# Minibinder design against an ArsR family transcriptional regulator

Target sequence: MTTALHATVEAQACCAPLVAAPISPPDAEALARTLKALADPTRLRLLSLVAAHEGGEACVCDLTDPVGLSQPTVSHHLKVLVDAGLLTRDKRGVWAYYALVPGALDSVAAVLATRLRG

Starting binder: PLAALVGKRFKSLDDIEDAMHEAMSEVLASGGRDAAELELARRVMENLMRQYDELVARGEEPDGELARNMREFYRELEEALARQ

Here is the predicted structure of the unmutated complex.
Amino acid sequence: MTTALHATVEAQACCAPLVAAPISPPDAEALARTLKALADPTRLRLLSLVAAHEGGEACVCDLTDPVGLSQPTVSHHLKVLVDAGLLTRDKRGVWAYYALVPGALDSVAAVLATRLRG
Amino acid sequence: PLAALVGKRFKSLDDIEDAMHEAMSEVLASGGRDAAELELARRVMENLMRQYDELVARGEEPDGELARNMREFYRELEEALARQ
Repeated sequence: MTTALHATVEAQACCAPLVAAPISPPDAEALARTLKALADPTRLRLLSLVAAHEGGEACVCDLTDPVGLSQPTVSHHLKVLVDAGLLTRDKRGVWAYYALVPGALDSVAAVLATRLRG
Repeated sequence: PLAALVGKRFKSLDDIEDAMHEAMSEVLASGGRDAAELELARRVMENLMRQYDELVARGEEPDGELARNMREFYRELEEALARQ
């Protein structure tokens, strides 16, 4: 398939050409899923709390009191963050520990700063 | 939807956990104010807790966090229904 099919007519006839590659549909979908996971005050607080804990990790038992929510509700929010690639989960005996995925938030910020900047 | 989970059979504790989180997501999305939805969620959780016990009895490794979360969420559903 050649893009030359309409290059002369469409670029000259109606619209300014692109000056950079726009975000692709798969990249937009992935970013949207991550942003949806971040778009919750409880989940933002949980991320901050995990990052602030000694060793950079926390279990559900450490997180319920600070956010004032029940264990199943906190566990649900943590699963949303794990499924979005923002936390890892590591089962240790009867408890699971959660840690930030290194570089995941930096990647989101980079896409916002470079692909979607006006 | 919740109705599809009420009688569903699960092959692993991981699948039970996923179903619990699906039920939680539906209840949270409605703000816990739809009595019919709360009743369906309670029935889903009864099915999940029963199958958890069956899978553990057959040799699956118990998951204490999952068990606690299921019991606490079930209690929360019962309390919410009592307020309806």

All structures and outcomes here were computed predictions, not lab measurements.

## Design 1: H21Q

With H21Q, predicted affinity for the target fell sharply. The binder's His21, in helix 2, had hydrogen-bonded to target His76 and rested against both His76 and Lys79. With glutamine there, no reliable binding mode emerged. This version of the binder apparently depended on how histidine combined packing with a hydrogen bond.

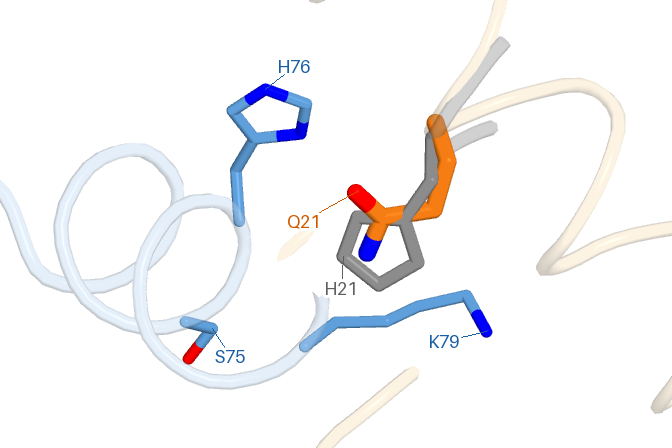
H21Q beside target Ser75, His76 and Lys79, with the old side chain gray, the new one orange and target residues blue. The close-ups each come from a single predicted structure, whose polar contacts are dashed; the text counts only contacts that most of the models share.

## Design 2: M20F

Honestly, the M20F mutant looked like an improvement in predicted binding. Met20 in binder helix 2 had made no consistent target contact, and Phe20 only grazed target Pro72. Binder Met24 gained packing against target Thr73, though binder Glu17 lost its salt bridge and Glu65 lost hydrogen bonds. The larger ring may have reseated the helix, but the contacts did not clearly explain the gain. M20F entered the parent sequence.

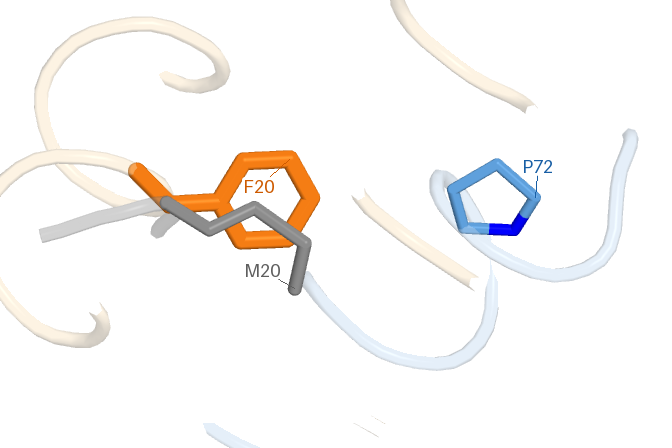
M20F next to target Pro72.

## Design 3: M24I/E65D/E72R/E76D

M24I/E65D/E72R/E76D was worth a look, because it impaired modelled binding. In binder helix 2, Met24 had covered target Pro72, Thr73 and His76, whereas the shorter, branched Ile24 reached only His76, which binder Leu28 stopped touching. The helix 4 replacements kept their contacts: Asp65 with target Arg89, Arg72 with Pro72, and Asp76 with Ser70. Lost packing was a plausible cause, though no replacement was isolated. The parent sequence stayed.

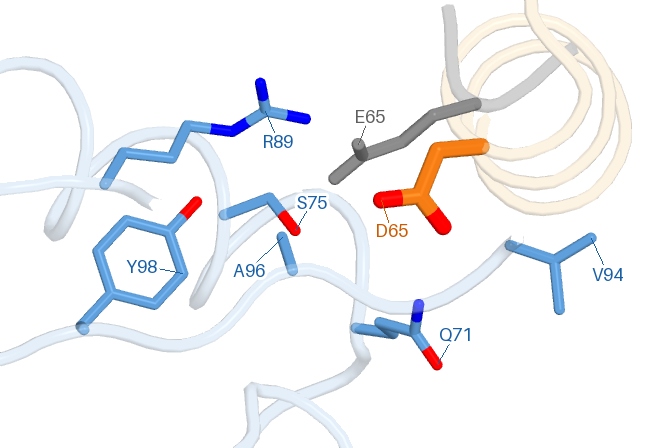
E65D among target Gln71, Ser75, Arg89, Val94, Ala96 and Tyr98.

## Design 4: S25D

In terms of predicted binding, S25D was a step backward from the parent sequence. Ser25 in binder helix 2 had only brushed target His76, and Asp25 pressed against it. The closer contact may have crowded a carboxylate without giving it a hydrogen-bond partner. Serine was retained.

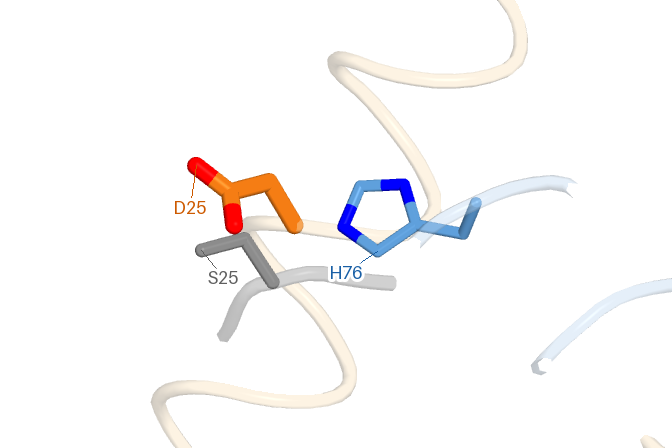
S25D next to target His76.

## Design 5: R68H

With R68H, predicted affinity stayed about where it was. Arg68 in binder helix 4 had hydrogen-bonded to the backbone of target Val94, while His68 just skimmed Gln71. That bond seemed dispensable, and the parent sequence was unchanged.

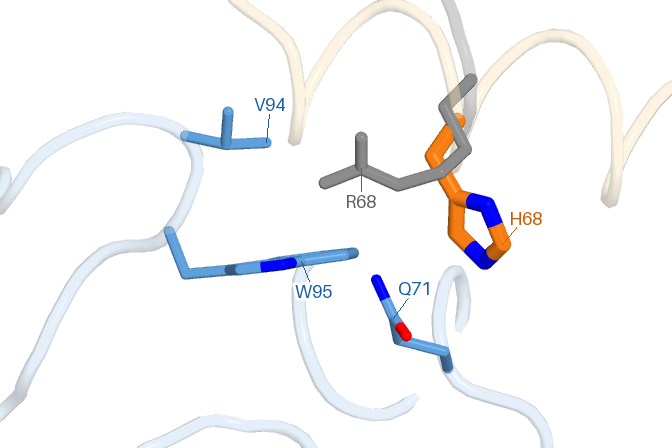
R68H near target Gln71, Val94 and Trp95.

## Design 6: N69D

The N69D mutant looked like a large improvement in computed binding. Asn69 in binder helix 4 had hydrogen-bonded to target Gln71 and lain against Pro72. Asp69 kept these contacts and added a hydrogen bond to Ser75. A carboxylate accepts hydrogen bonds at both oxygens, which probably suited the neighboring amide and hydroxyl donors.

Elsewhere, binder Glu17 regained its salt bridge to target Arg89 and met Lys79, and binder His21 reached Ser75, although Met24 left target Thr73. N69D joined M20F in the parent sequence.

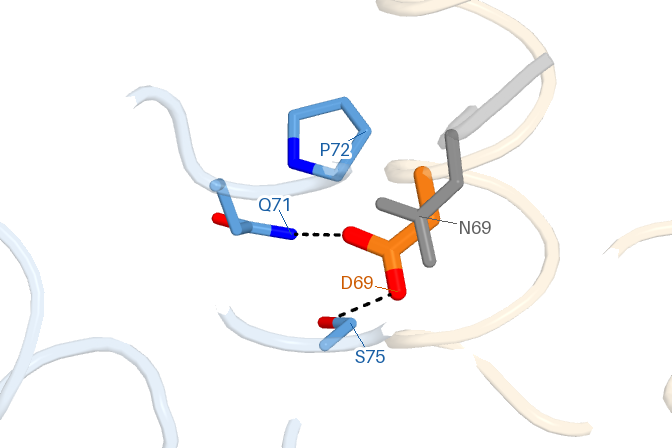
N69D with target Gln71, Pro72 and Ser75.

## Design 7: H21N

H21N deserved a look, because it severely impaired predicted binding. Binder His21 had been lying against target Ser75, His76 and Lys79 while hydrogen-bonding to His76. The asparagine variant had no dependable placement on the target. In this background, a smaller amide apparently could not stand in for the ring, so histidine stayed.

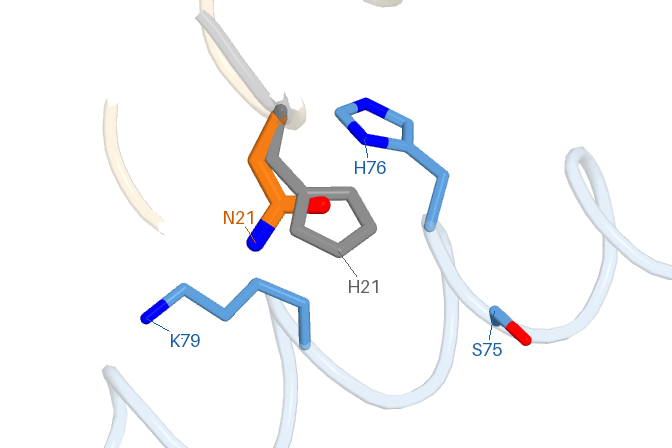
H21N laid onto the parent sequence's pose, with target Ser75, His76 and Lys79.

## Design 8: G64P

For modelled binding, G64P was a step down from the parent sequence. Gly64 in binder helix 4 had shared a backbone hydrogen bond with target Gly93, while Pro64 merely grazed Val94. Binder Glu65 also lost its backbone bond to Val94 and its packing on Val60. Binder Asp63 gained a salt bridge to target Lys91, but Glu17 lost its bridge to Arg89. Proline is rigid and has no backbone NH, so it probably disrupted the close approach of the two chains. Glycine stayed.

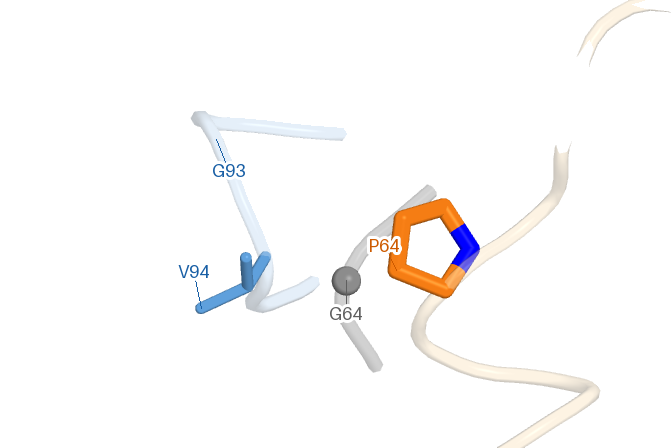
G64P beside target Gly93 and Val94.

## Design 9: S25G/D63T/D69Q/E76Q

With S25G/D63T/D69Q/E76Q, expected affinity dropped steeply, and no convincing complex formed. The replacements removed the binder's acids facing target Arg89 (Asp63), Gln71 and Ser75 (Asp69), and Ser70 (Glu76), and put a flexible glycine in helix 2. Losing Asp69 was a natural suspect after design 6, but the blame could not be apportioned. None was kept.

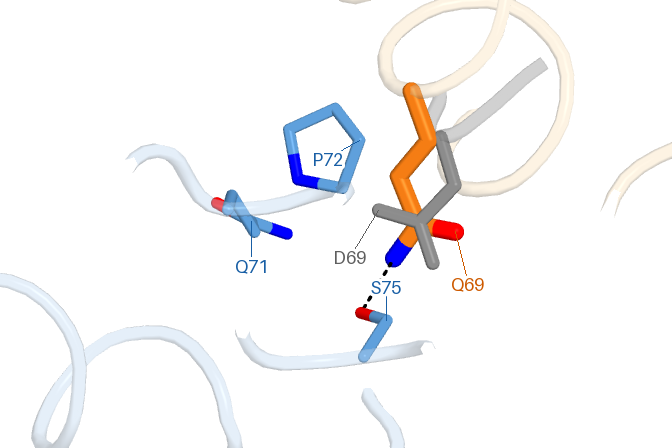
D69Q with target Gln71, Pro72 and Ser75.

## Design 10: D63E

Honestly, the D63E mutant looked like a big step backward in predicted binding. Asp63, in the binder loop before helix 4, had formed a salt bridge with target Arg89 and leaned on Lys91. Glu63 held no consistent contact. Binder Gly64 lost its bond to target Gly93, Glu17 left Arg89 and His21 left Ser75, while Met24 and Leu28 moved against target Thr73. Since the charge was unchanged, the extra methylene probably spoiled the geometry. Aspartate stayed.

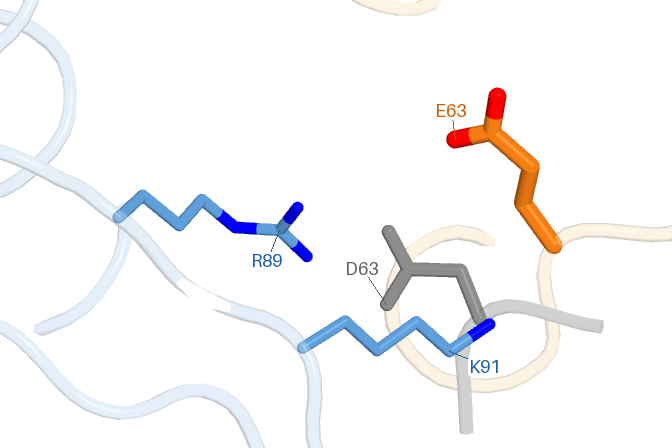
D63E near target Arg89 and Lys91.

## Design 11: H21W

H21W was worth a look, as it greatly weakened computed binding. The variant could not be placed with confidence. Tryptophan is aromatic and can donate a hydrogen bond, but it was probably too bulky for the spot binder His21 occupied against target Ser75, His76 and Lys79. The parent sequence stood.

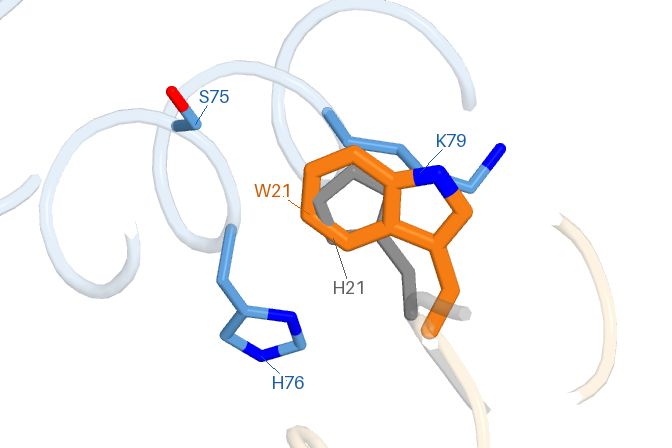
H21W with target Ser75, His76 and Lys79.

## Design 12: M24R/L66I/D69Q/E72R

In terms of predicted binding, M24R/L66I/D69Q/E72R fell far behind the parent sequence and gave no trustworthy pose. Binder Met24, Asp69 and Glu72 had all rested on target Pro72, while Leu66 had only brushed Arg89. Adding arginines and removing acids may have upset both packing and charge around Pro72. D69Q had also appeared in design 9, but was never tested alone. The set was dropped.

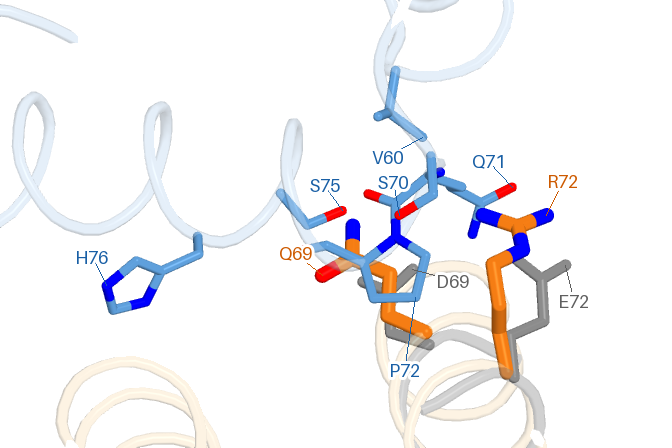
D69Q and E72R laid onto the parent sequence's pose, with target Val60, Ser70, Gln71, Pro72, Ser75 and His76.

## Design 13: L48G/R58A/E65M/R68Y

With L48G/R58A/E65M/R68Y, predicted affinity increased. Binder positions 48 and 58, in helix 3, had no lasting target contact before or after. Glu65 had touched target Val60, bridged to Arg89, and hydrogen-bonded to Tyr98 and the backbones of Val94 and Ala96. Met65 instead nestled against Val60, Trp95 and Ala96. Position 68 gave up target Val94 and Trp95 to lie against Gln71 as tyrosine.

Binder Phe20 settled on target Pro72, Met24 regained Thr73, and Asp63 paired with Lys91, while binder Glu17 and Asp18 lost their salt bridges. Methionine plausibly suited its nonpolar surroundings, but the credit belonged to the set. All four replacements entered the parent sequence.

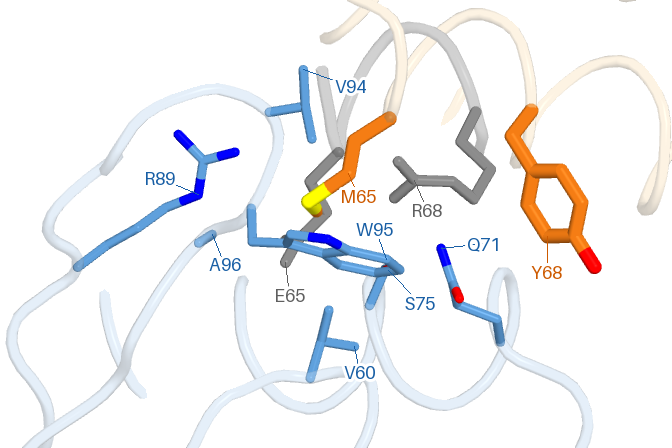
E65M and R68Y among target Val60, Gln71, Ser75, Arg89, Val94, Trp95 and Ala96.

## Design 14: F20A/M24F/D63L/D69E

The F20A/M24F/D63L/D69E mutant looked like a major setback in modelled binding, with no credible docked arrangement. It removed the binder's ring from target Pro72, stiffened the side chain spanning Pro72, Thr73 and His76, erased the acid paired with Lys91, and lengthened the one bonded to Gln71 and Ser75. Any of these could have mattered, and none was adopted.

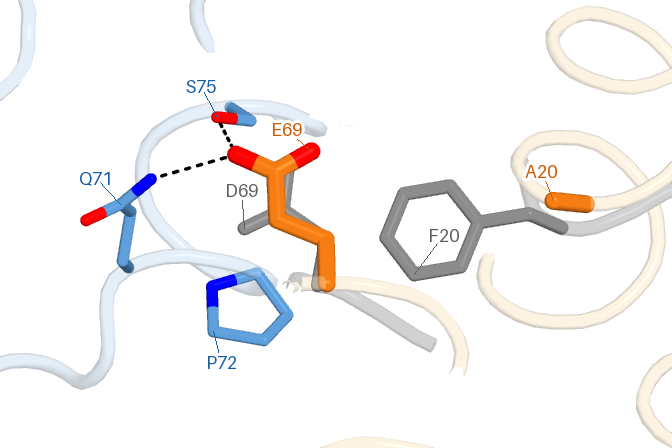
D69E and F20A around target Gln71, Pro72 and Ser75.

## Design 15: H21F/M45L/G64P/M65E

H21F/M45L/G64P/M65E merited a look, because it badly impaired predicted binding. Binder Phe21 lay against target His76, Lys79 and Val80, but could not make histidine's hydrogen bond. Glu65 traded methionine's nonpolar packing for a salt bridge to target Arg89 and a backbone bond to Ala96. Pro64 skimmed target Val94, and position 45 stayed off the interface. Binder Phe20 left target Pro72 as Leu28 met His76. G64P had already hurt alone, so the loss could not be pinned on positions 21 or 65. The parent sequence stayed.

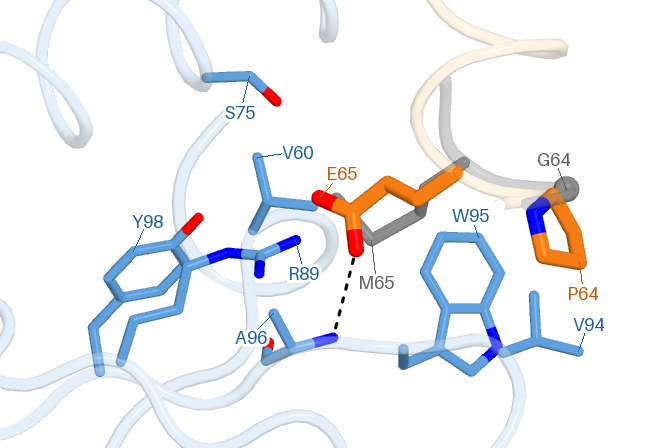
M65E and G64P with target Val60, Ser75, Arg89, Val94, Trp95, Ala96 and Tyr98.

## Design 16: H21N

For predicted binding, H21N was neither a gain nor a loss against the current parent sequence. Binder Asn21 kept the hydrogen bond to target His76 and the packing on Lys79, though it no longer packed against His76. Binder Glu17 recovered its bridge to target Arg89, and Met65 slipped off Trp95. The same replacement had been very costly in design 7, so the changes from design 13 apparently made the ring less essential. His21 was retained.

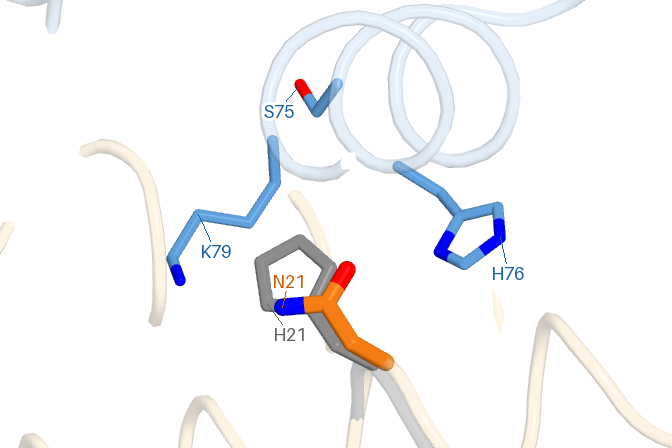
H21N with target Ser75, His76 and Lys79.

## Design 17: E17D/S25A/P62E/Y68F

With E17D/S25A/P62E/Y68F, expected affinity stayed put. Binder position 17 shifted its faint contact from target Arg89 to Lys79, while positions 25 and 62 still just brushed His76 and Lys91, respectively. Phe68 lay against target Gln71 as tyrosine had, suggesting the hydroxyl added little. The parent sequence was unchanged.

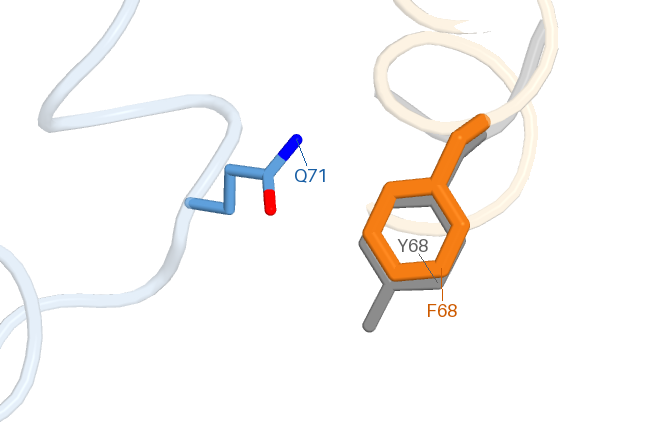
Y68F next to target Gln71.

## The best design and what the target wants

Design 13 was the best overall, carrying M20F/L48G/R58A/E65M/R68Y/N69D. Its interface was confidently modelled, and its predicted binding was far better than the starting binder's.

Final binder: PLAALVGKRFKSLDDIEDAFHEAMSEVLASGGRDAAELELARRVMENGMRQYDELVAAGEEPDGMLAYDMREFYRELEEALARQ

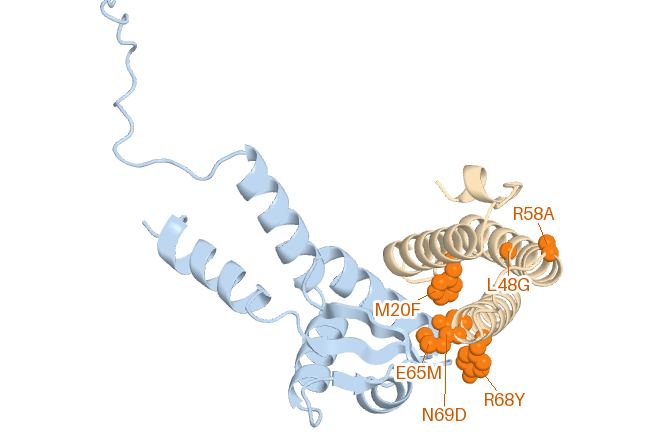
The final complex, with the target pale blue, the binder pale orange and side chains that differ from the start as orange spheres.

The predictions favored a binder that surrounded target Pro72 with Phe20, Met24, Glu72 and Phe73, with Glu76 hydrogen-bonding to target Ser70 nearby. The clearest gain came from a short acid at binder position 69, facing target Gln71 and Ser75. Position 63 likewise preferred aspartate to glutamate beside target Arg89 and Lys91.

At binder position 21, histidine was the safest partner for target His76 and Lys79, with asparagine tolerated only in the later background. Methionine at 65, on the target's Val60, Trp95 and Ala96 patch, and an aromatic ring at 68, against Gln71, were favored as part of a group.

The predictions argued against glutamine or tryptophan at binder position 21, aspartate at 25, glutamate at 63 and proline at 64. Every combination that replaced Met24 or Asp69 also fared worse, although those replacements were never isolated.